Target, the YdhG-like domain-containing protein from Sphaerochaeta (possibly one domain of it): MRDQDSRVDAYIAQFSEEQQSRMKALRSLIHETVPQVRETIKYAMPTFLYEGDLIYFAANKNHTGLYPMPSGVSHFAEELLSYHTSKGAIRFPLDRALPLDLIRRIILFRVEENERKQEEKKHKNKK
Starting binder, a 63-residue minibinder: MSKEAKKLLKEIIKRVEAGEFDEETKKLAEKLLKLYEKEGIDIDSENSDEEEVILAFVFFANQ

In silico complex, binder last:
């Protein structure tokens, strides 16, 4: 049913129960939002693929990190004002619940962006 | 991207994949960012988003 990679299982298992619960919630949300998504490990991070690289997450020392590509951060900049961000990352501190509705919208934006870029390649006659 | 920047990115990726998120890896990432600013980042190769993710992960992993 879901395409799950055992290396992502192994990654998640090495962290605290709190981080495991958060990462399992993210993993579930990604699969619910994007049923066709595939999993891998890149750069030592759980990595999700749909029409190219879609999103990454990681258990950082004091937060759960989401890496939705720079566009996923900049497009949602106003809704992310209460979080610490960089050009390619969003920090979700452990003392706040994950904002799953916002994260779902970030995932959907990235899905649409990847689909659009893939359609543009087809129409530009990618030899 | 200059040859210097490509070499530095390769070293950063090697360290990240080995789990080395120490001050040396952060210094390499800072150096790469300075090279991007100096060279004018216009790059947009298809890899630039992925490079930003790698750099963000380097800076945030110990946060």
């Amino acid at each position: 049913m879901r395409d799950q990679d055992s290396r992502v299982d192994a990654y998640i298992a090495q962290f605290s129960e709190e981080q495991q619960s958060r990462m399992k919630a993210l993993r579930s949300l990604i699969h619910e939002t994007v049923p066709q998504v595939r999993e891998t490990i890149k750069y030592a991070m759980p990595t999700f693929l749909y029409e190219g690289d879609l999103i990454y997450f990681a258990a950082n020392k004091n937060h759960t990190g989401l890496y939705p590509m720079p566009s996923g951060v900049s497009h949602f900049a106003e809704e992310l004002l209460s979080y610490h961000t960089s050009k390619g990352a969003i920090r979700f501190p452990l003392d706040r619940a994950l904002p799953l509705d916002l994260i779902r919208r970030i995932i959907l934006f990235r899905v649409e962006e990847n689909e659009r870029k893939q359609e543009e390649k087809k129409h530009k006659n990618k030899k | 991207m200059s040859k210097e920047a490509k070499k530095l990115l390769k070293e950063i990726i090697k360290r990240v994949e080995a789990g080395e998120f120490d001050e040396e890896t952060k210094k390499l990432a800072e150096k790469l960012l300075k090279l991007y600013e100096k060279e004018g980042i216009d790059i947009d190769s298809e890899n630039s988003d992925e490079e930003e993710v790698i750099l963000a992960f380097v800076f945030f992993a110990n946060q």

The binder meets the target mainly through its third helix, with help from its first helix and the loop that ends the chain. On the target, Y43 lies under the binder's I13, V16, E17, E50 and I54. Beside it is a greasy patch of M45, Y56, A58, Y67 and M69, covered by the binder's V53 and F57. Charged target residues surround this core: K42 and D53 near the binder's E50, K87 near its E52, and R91 near its Q63. The binder's F60 rests on the target's T85, S86 and A89, and its A61 pairs backbone to backbone with the target's K61. Every structure here is a model, and every verdict on binding is computed from such models; nothing has been measured.

The first candidate carries Y36F/E52Q/F60D. It ranks far better than the starting design in predicted binding and becomes the incumbent, with all three mutations kept. Residue 60, on helix 3, changes most: F60 leaves T85, S86 and A89, while D60 reaches H63, hydrogen-bonds to Y67 and forms a salt bridge with R91. The acid probably suits this spot because R91 is positively charged. Q52 gives up E52's salt bridge with K87, but the binder's D44 gains one. Residue 36 has no steady target contact before or after, and the three effects cannot be separated.

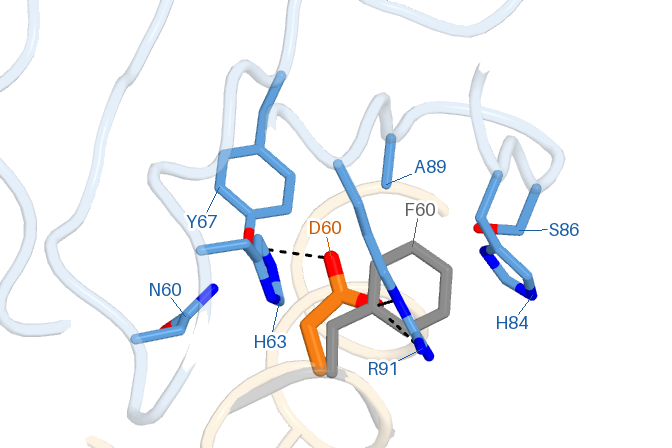
Close-up of F60D, with the old side chain gray, the new one orange and target residues including H63, Y67 and R91 blue. Throughout, dashed lines are the polar contacts of just the one model drawn; some don't hold up in repeat predictions, and the text doesn't count them.

The next candidate combines F57V/D60L, both on helix 3. Predicted affinity is far lower, and the incumbent stays. Before the change, F57 fills the greasy patch over M45, A58 and Y67, while D60 holds R91. Afterwards the model no longer places the binder with confidence, so no new contacts can be read. Leucine has no charge to offer R91, and valine is smaller than phenylalanine; either loss may contribute.

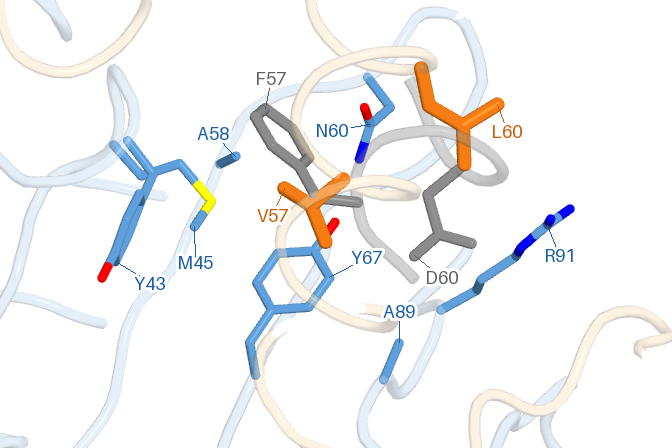
Close-up of F57V/D60L, with target residues including M45, Y67 and R91.

A61N/N62Y/Q63W rewrites the end of the binder chain. The modelled interaction gets far weaker, so the mutations are dropped. In the incumbent, the backbones of A61 and Q63 pair with the target strand around K61, N62 and H63, and Q63 also lies against R91. In the candidate these bonds are gone: N61 is only marginally near N60, W63 only grazes R91, and Y62 has no steady partner. The added bulk may push the chain end off the strand.

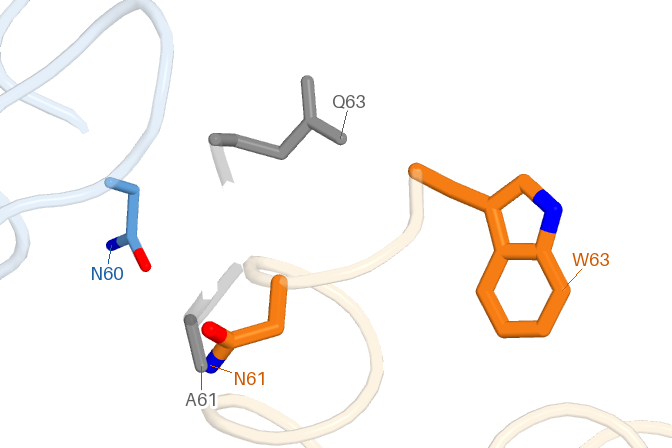
Close-up of Q63W/A61N near target residue N60, with the old binder laid onto the new pose.

With N47S/E50K, computed binding goes down, though less drastically, and the incumbent is retained. Residue 47 touches nothing steadily in either version. At position 50, the glutamate lies on Y43 and hydrogen-bonds to Y56, whereas the lysine is left at the fringe of Y43. V53 also loses Y67, and A61 loses its backbone pairing with K61. A lysine that finds no acidic partner probably gains little here.

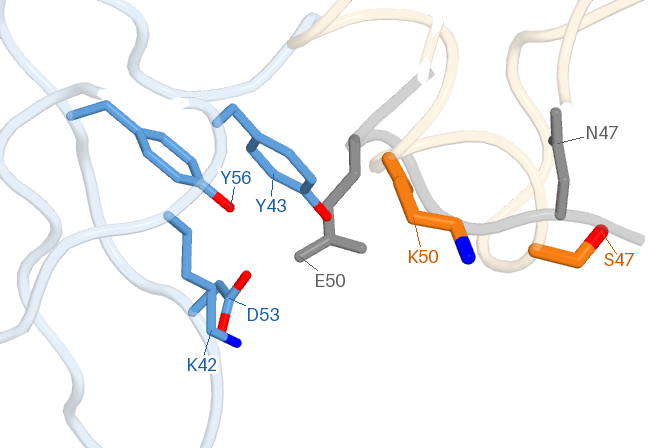
Close-up of E50K/N47S, with target residues K42, Y43, D53 and Y56.

F57L/F59W/A61Q follows, again on helix 3. It ranks far worse, and none of it is carried forward. F57 covers M45, A58 and Y67 in the incumbent, F59 only brushes R91, and A61 pairs with the target's K61 through its backbone. The candidate has no trustworthy pose. Leucine is greasy but not aromatic, so it may fill the patch less fully than phenylalanine, although the larger Q61 could equally be at fault.

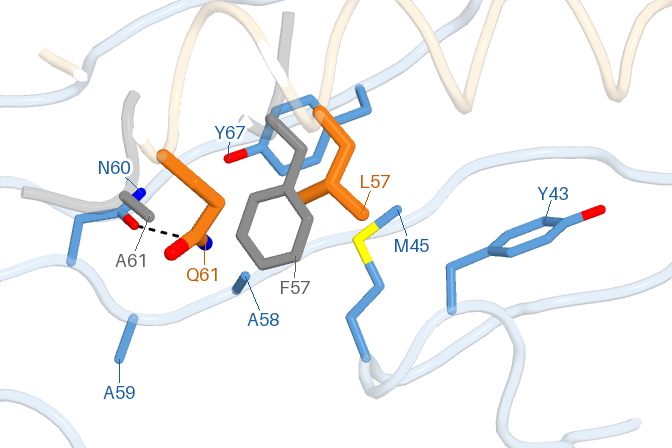
Close-up of F57L/A61Q, with target residues including M45, A58 and Y67.

E17L/D49E/D60S touches helix 1 and both ends of helix 3. Predicted affinity drops sharply, and the incumbent is unchanged. E17 hydrogen-bonds to the backbone of Y43, D49 rests on P70, and D60 engages H63, Y67 and R91. The new model is too uncertain to show what replaces these contacts. Serine is polar but uncharged, so the salt bridge with R91 cannot form, which is a likely part of the loss.

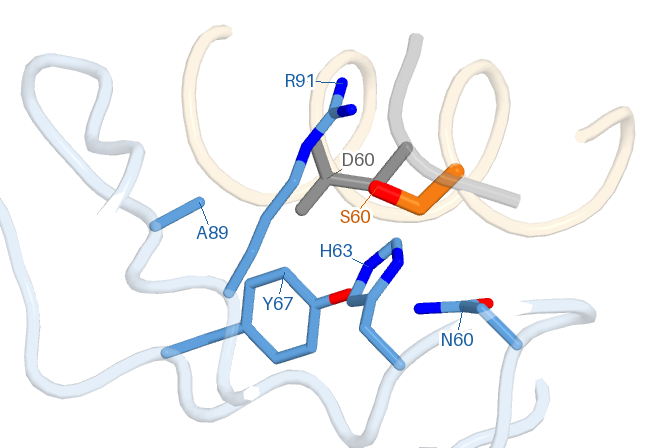
Close-up of D60S, with target residues including H63, Y67 and R91.

The candidate with V53I/A61E also has far weaker computed binding, and the incumbent stands. V53 sits in the greasy patch against Y56, Y67 and M69, and A61 lies close to the target strand at K61. Again, no reliable pose remains. Both new side chains are larger than the old ones, and there may be little room for them at this close-fitting surface.

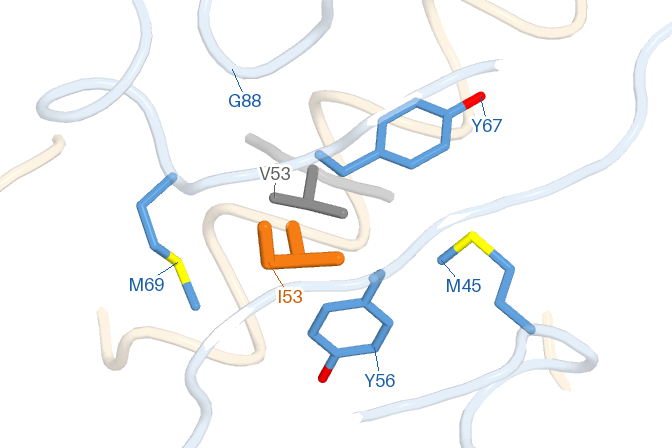
Close-up of V53I, with target residues including Y56, Y67 and M69.

Next comes I43E/Q63A. The candidate ranks better, and both mutations enter the incumbent. The contacts do not explain the gain. Residue 43, in a loop, has no steady target contact as isoleucine or as glutamate. A63 keeps its backbone bonds to N62 and H63 but loses the one to K61 and the contact with R91, and D44 loses its salt bridge with K87. The result does suggest that the side chain of Q63 is not essential.

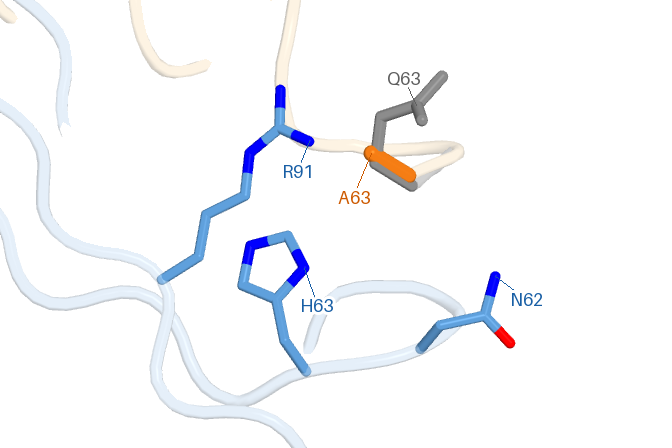
Close-up of Q63A, with target residues N62, H63 and R91.

E50S/I54V changes two helix 3 residues beside Y43. The modelled interaction becomes far weaker, and the incumbent holds. E50 had formed a salt bridge with K42 and a hydrogen bond to Y43; S50 only skims Y43 and D53. V54 still covers Y43, as I54 did. D60 gains hydrogen bonds to N60 and H63, but these evidently do not compensate. Serine's lack of charge, which leaves K42 unpaired, is a plausible cause.

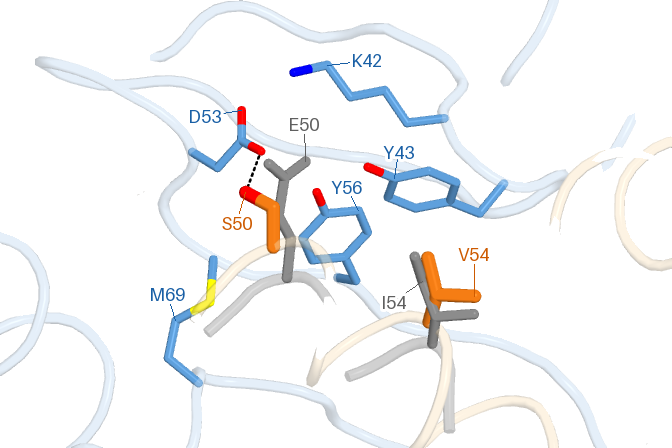
Close-up of E50S/I54V, with target residues including K42, Y43 and D53.

In E50K/Q52G/A63E, all three sites face charged target residues. Computed binding falls a long way, and the candidate is set aside. K50 now faces the like charge of K42 and lies against D53 without forming a salt bridge. E63 reaches R91, yet its backbone no longer bonds to H63. Q52 had covered P70 and K87, while G52 hardly meets P70. Having no side chain, glycine probably leaves that area bare.

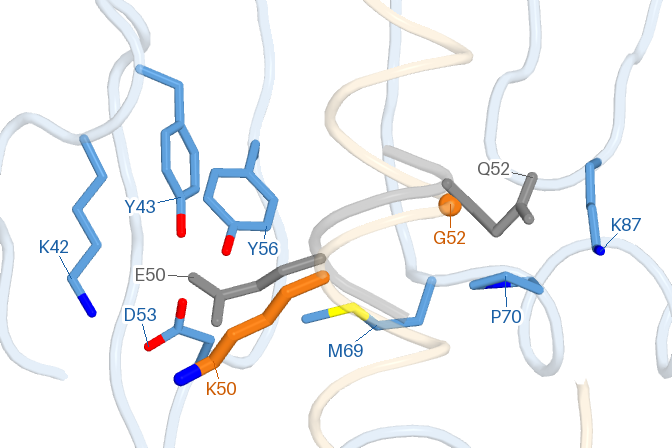
Close-up of E50K/Q52G, with target residues including K42, D53, P70 and K87.

Q52E/I54A/A63G is another triple candidate. It ranks far worse, and the incumbent remains. E52 does form a salt bridge with K87, so that bond alone does not rescue the design. G63 loses the backbone bonds to N62 and H63. A54 still touches Y43, but V16 no longer does, and E50 loses its hydrogen bond there. The smaller alanine may cover Y43 less well.

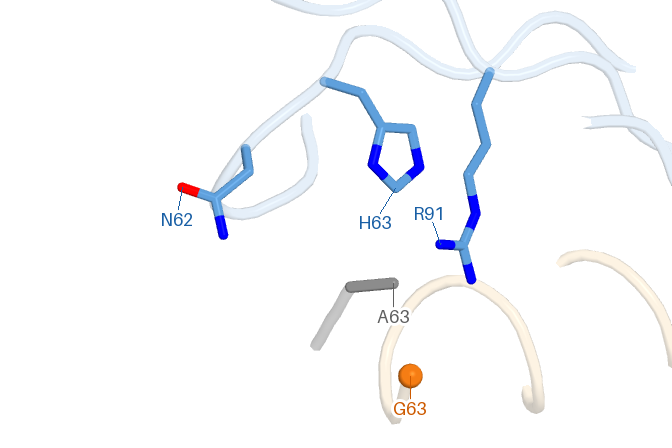
Close-up of A63G, with target residues N62, H63 and R91.

The candidate E50D/D60N/A63M has far lower predicted affinity, and nothing is kept. It alters the residue that pairs with K42, the one that pairs with R91, and the chain end. No dependable pose is left to compare. Asparagine is close to aspartate in size but carries no charge, so losing the attraction to R91 is a reasonable suspect, though not an isolated one.

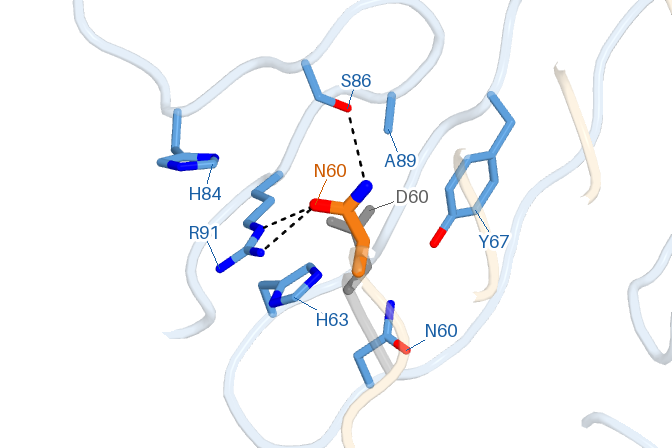
Close-up of D60N, with target residues including H63, Y67 and R91.

I13M/E46R/D60E keeps an acid at position 60. Even so, computed binding goes down by a large margin, and the incumbent carries on. I13 lies on Y43 from helix 1, and E46 is only loosely near K121. The model gives no firm placement for the new side chains. Glutamate has the right charge for R91 but is longer than aspartate, so it may fit less well between H63, Y67 and R91.

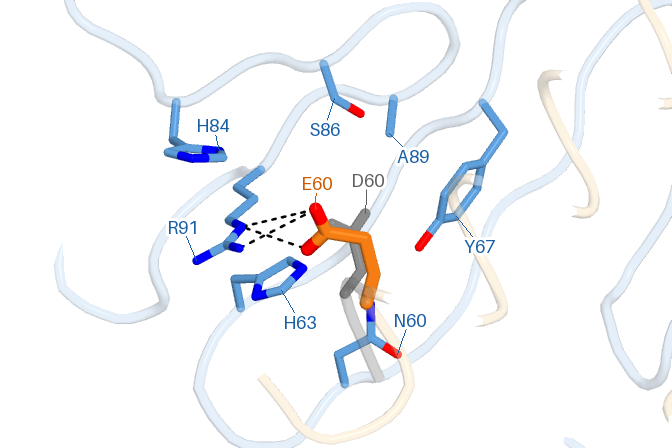
Close-up of D60E, with target residues including H63, Y67 and R91.

E46K/D60N/A61L brings asparagine back to position 60 with different companions. The modelled interaction is again far weaker, and the incumbent keeps its place. The pose is not credible enough to read. The missing charge opposite R91 may matter once more, but L61 is also much bulkier than the alanine whose backbone pairs with K61.

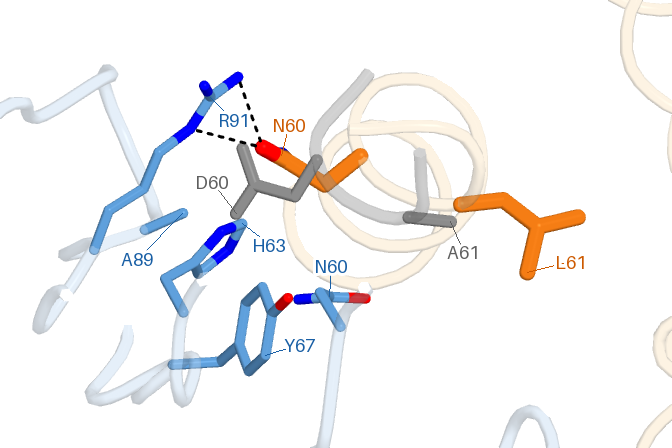
Close-up of D60N/A61L, with target residues including N60, Y67 and R91.

E50K/Q52H/A63Q revisits the three sites at K42, K87 and R91. This candidate ranks better and becomes the incumbent with all three mutations. K50 still faces the like charge of K42, but now forms a salt bridge with D53. H52 stays on K87 while giving up P70, and Q63 keeps the backbone bonds to N62 and H63 while regaining R91. The opposite charges of K50 and D53 probably help, though the shares of the three changes remain unknown.

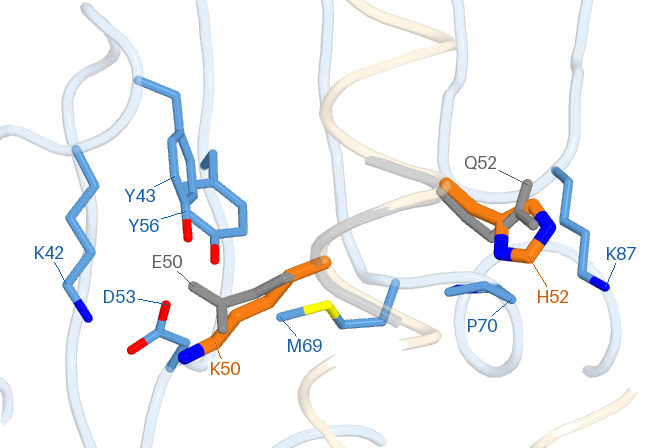
Close-up of E50K/Q52H, with target residues including K42, D53, P70 and K87.

E46A/I54V/Q63V has far weaker predicted binding than the incumbent, which therefore stays. I54 rests on Y43, and Q63 on R91. E46 sits near the like charge of D53, so its removal might have been expected to help. The candidate yields no convincing pose, and the earlier contacts do not explain so large a loss.

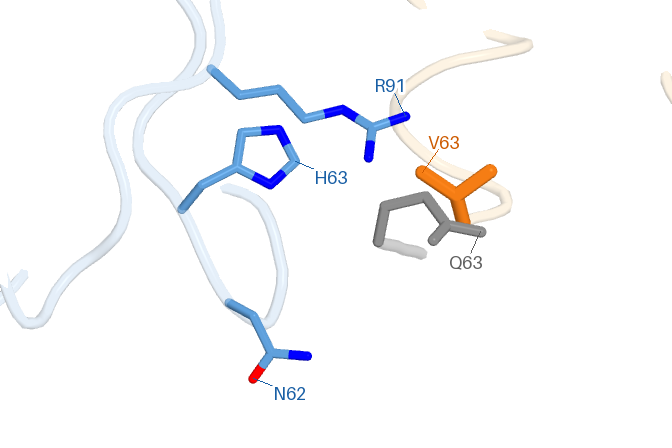
Close-up of Q63V, with target residues N62, H63 and R91.

The last incumbent is the best design overall, and its predicted binding ranks far better than that of the start. It carries Y36F, I43E, E50K, E52H and F60D: MSKEAKKLLKEIIKRVEAGEFDEETKKLAEKLLKLFEKEGIDEDSENSDKEHVILAFVFDANQ

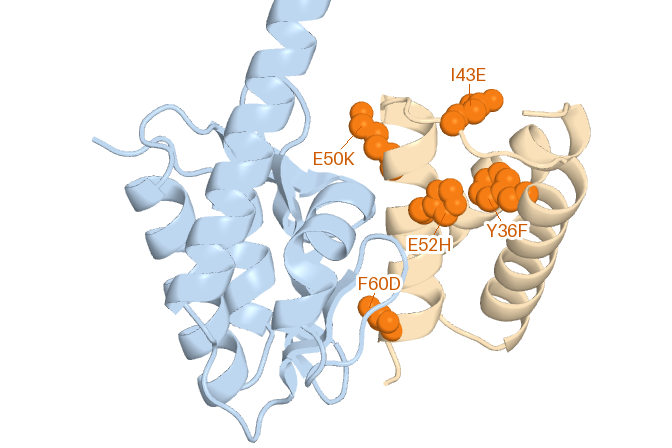
The whole final complex, target pale blue and binder pale orange, with the side chains that differ from the start as orange spheres.

What the predictions favor is a greasy core ringed by matched charges. At the core, F57 covers the target's M45, A58 and Y67, V53 covers Y56, Y67 and M69, and I13, V16 and I54 cover Y43. Smaller replacements for F57, a larger one for V53, and valine or alanine at 54 all appear only in losing candidates, always with other mutations, so the case for the original residues is consistent but not isolated.

Position 60 favors aspartate, which meets H63, Y67 and R91. Leucine, serine, asparagine and glutamate there all accompany large losses, which suggests that both the charge and the short length matter. Position 61 favors a small residue whose backbone can pair with K61; every larger side chain tried there sits in a losing candidate.

Position 50 depends on its surroundings. Glutamate can pair with K42 and lysine with D53, but lysine also appears in two losing candidates where it forms no salt bridge. Position 52 accepts glutamine or histidine over K87, whereas glycine looks poor. At 63, glutamine and alanine both occur in improved designs that keep backbone bonds to N62 and H63; bulky, greasy or acidic replacements, and glycine, are best avoided on present evidence.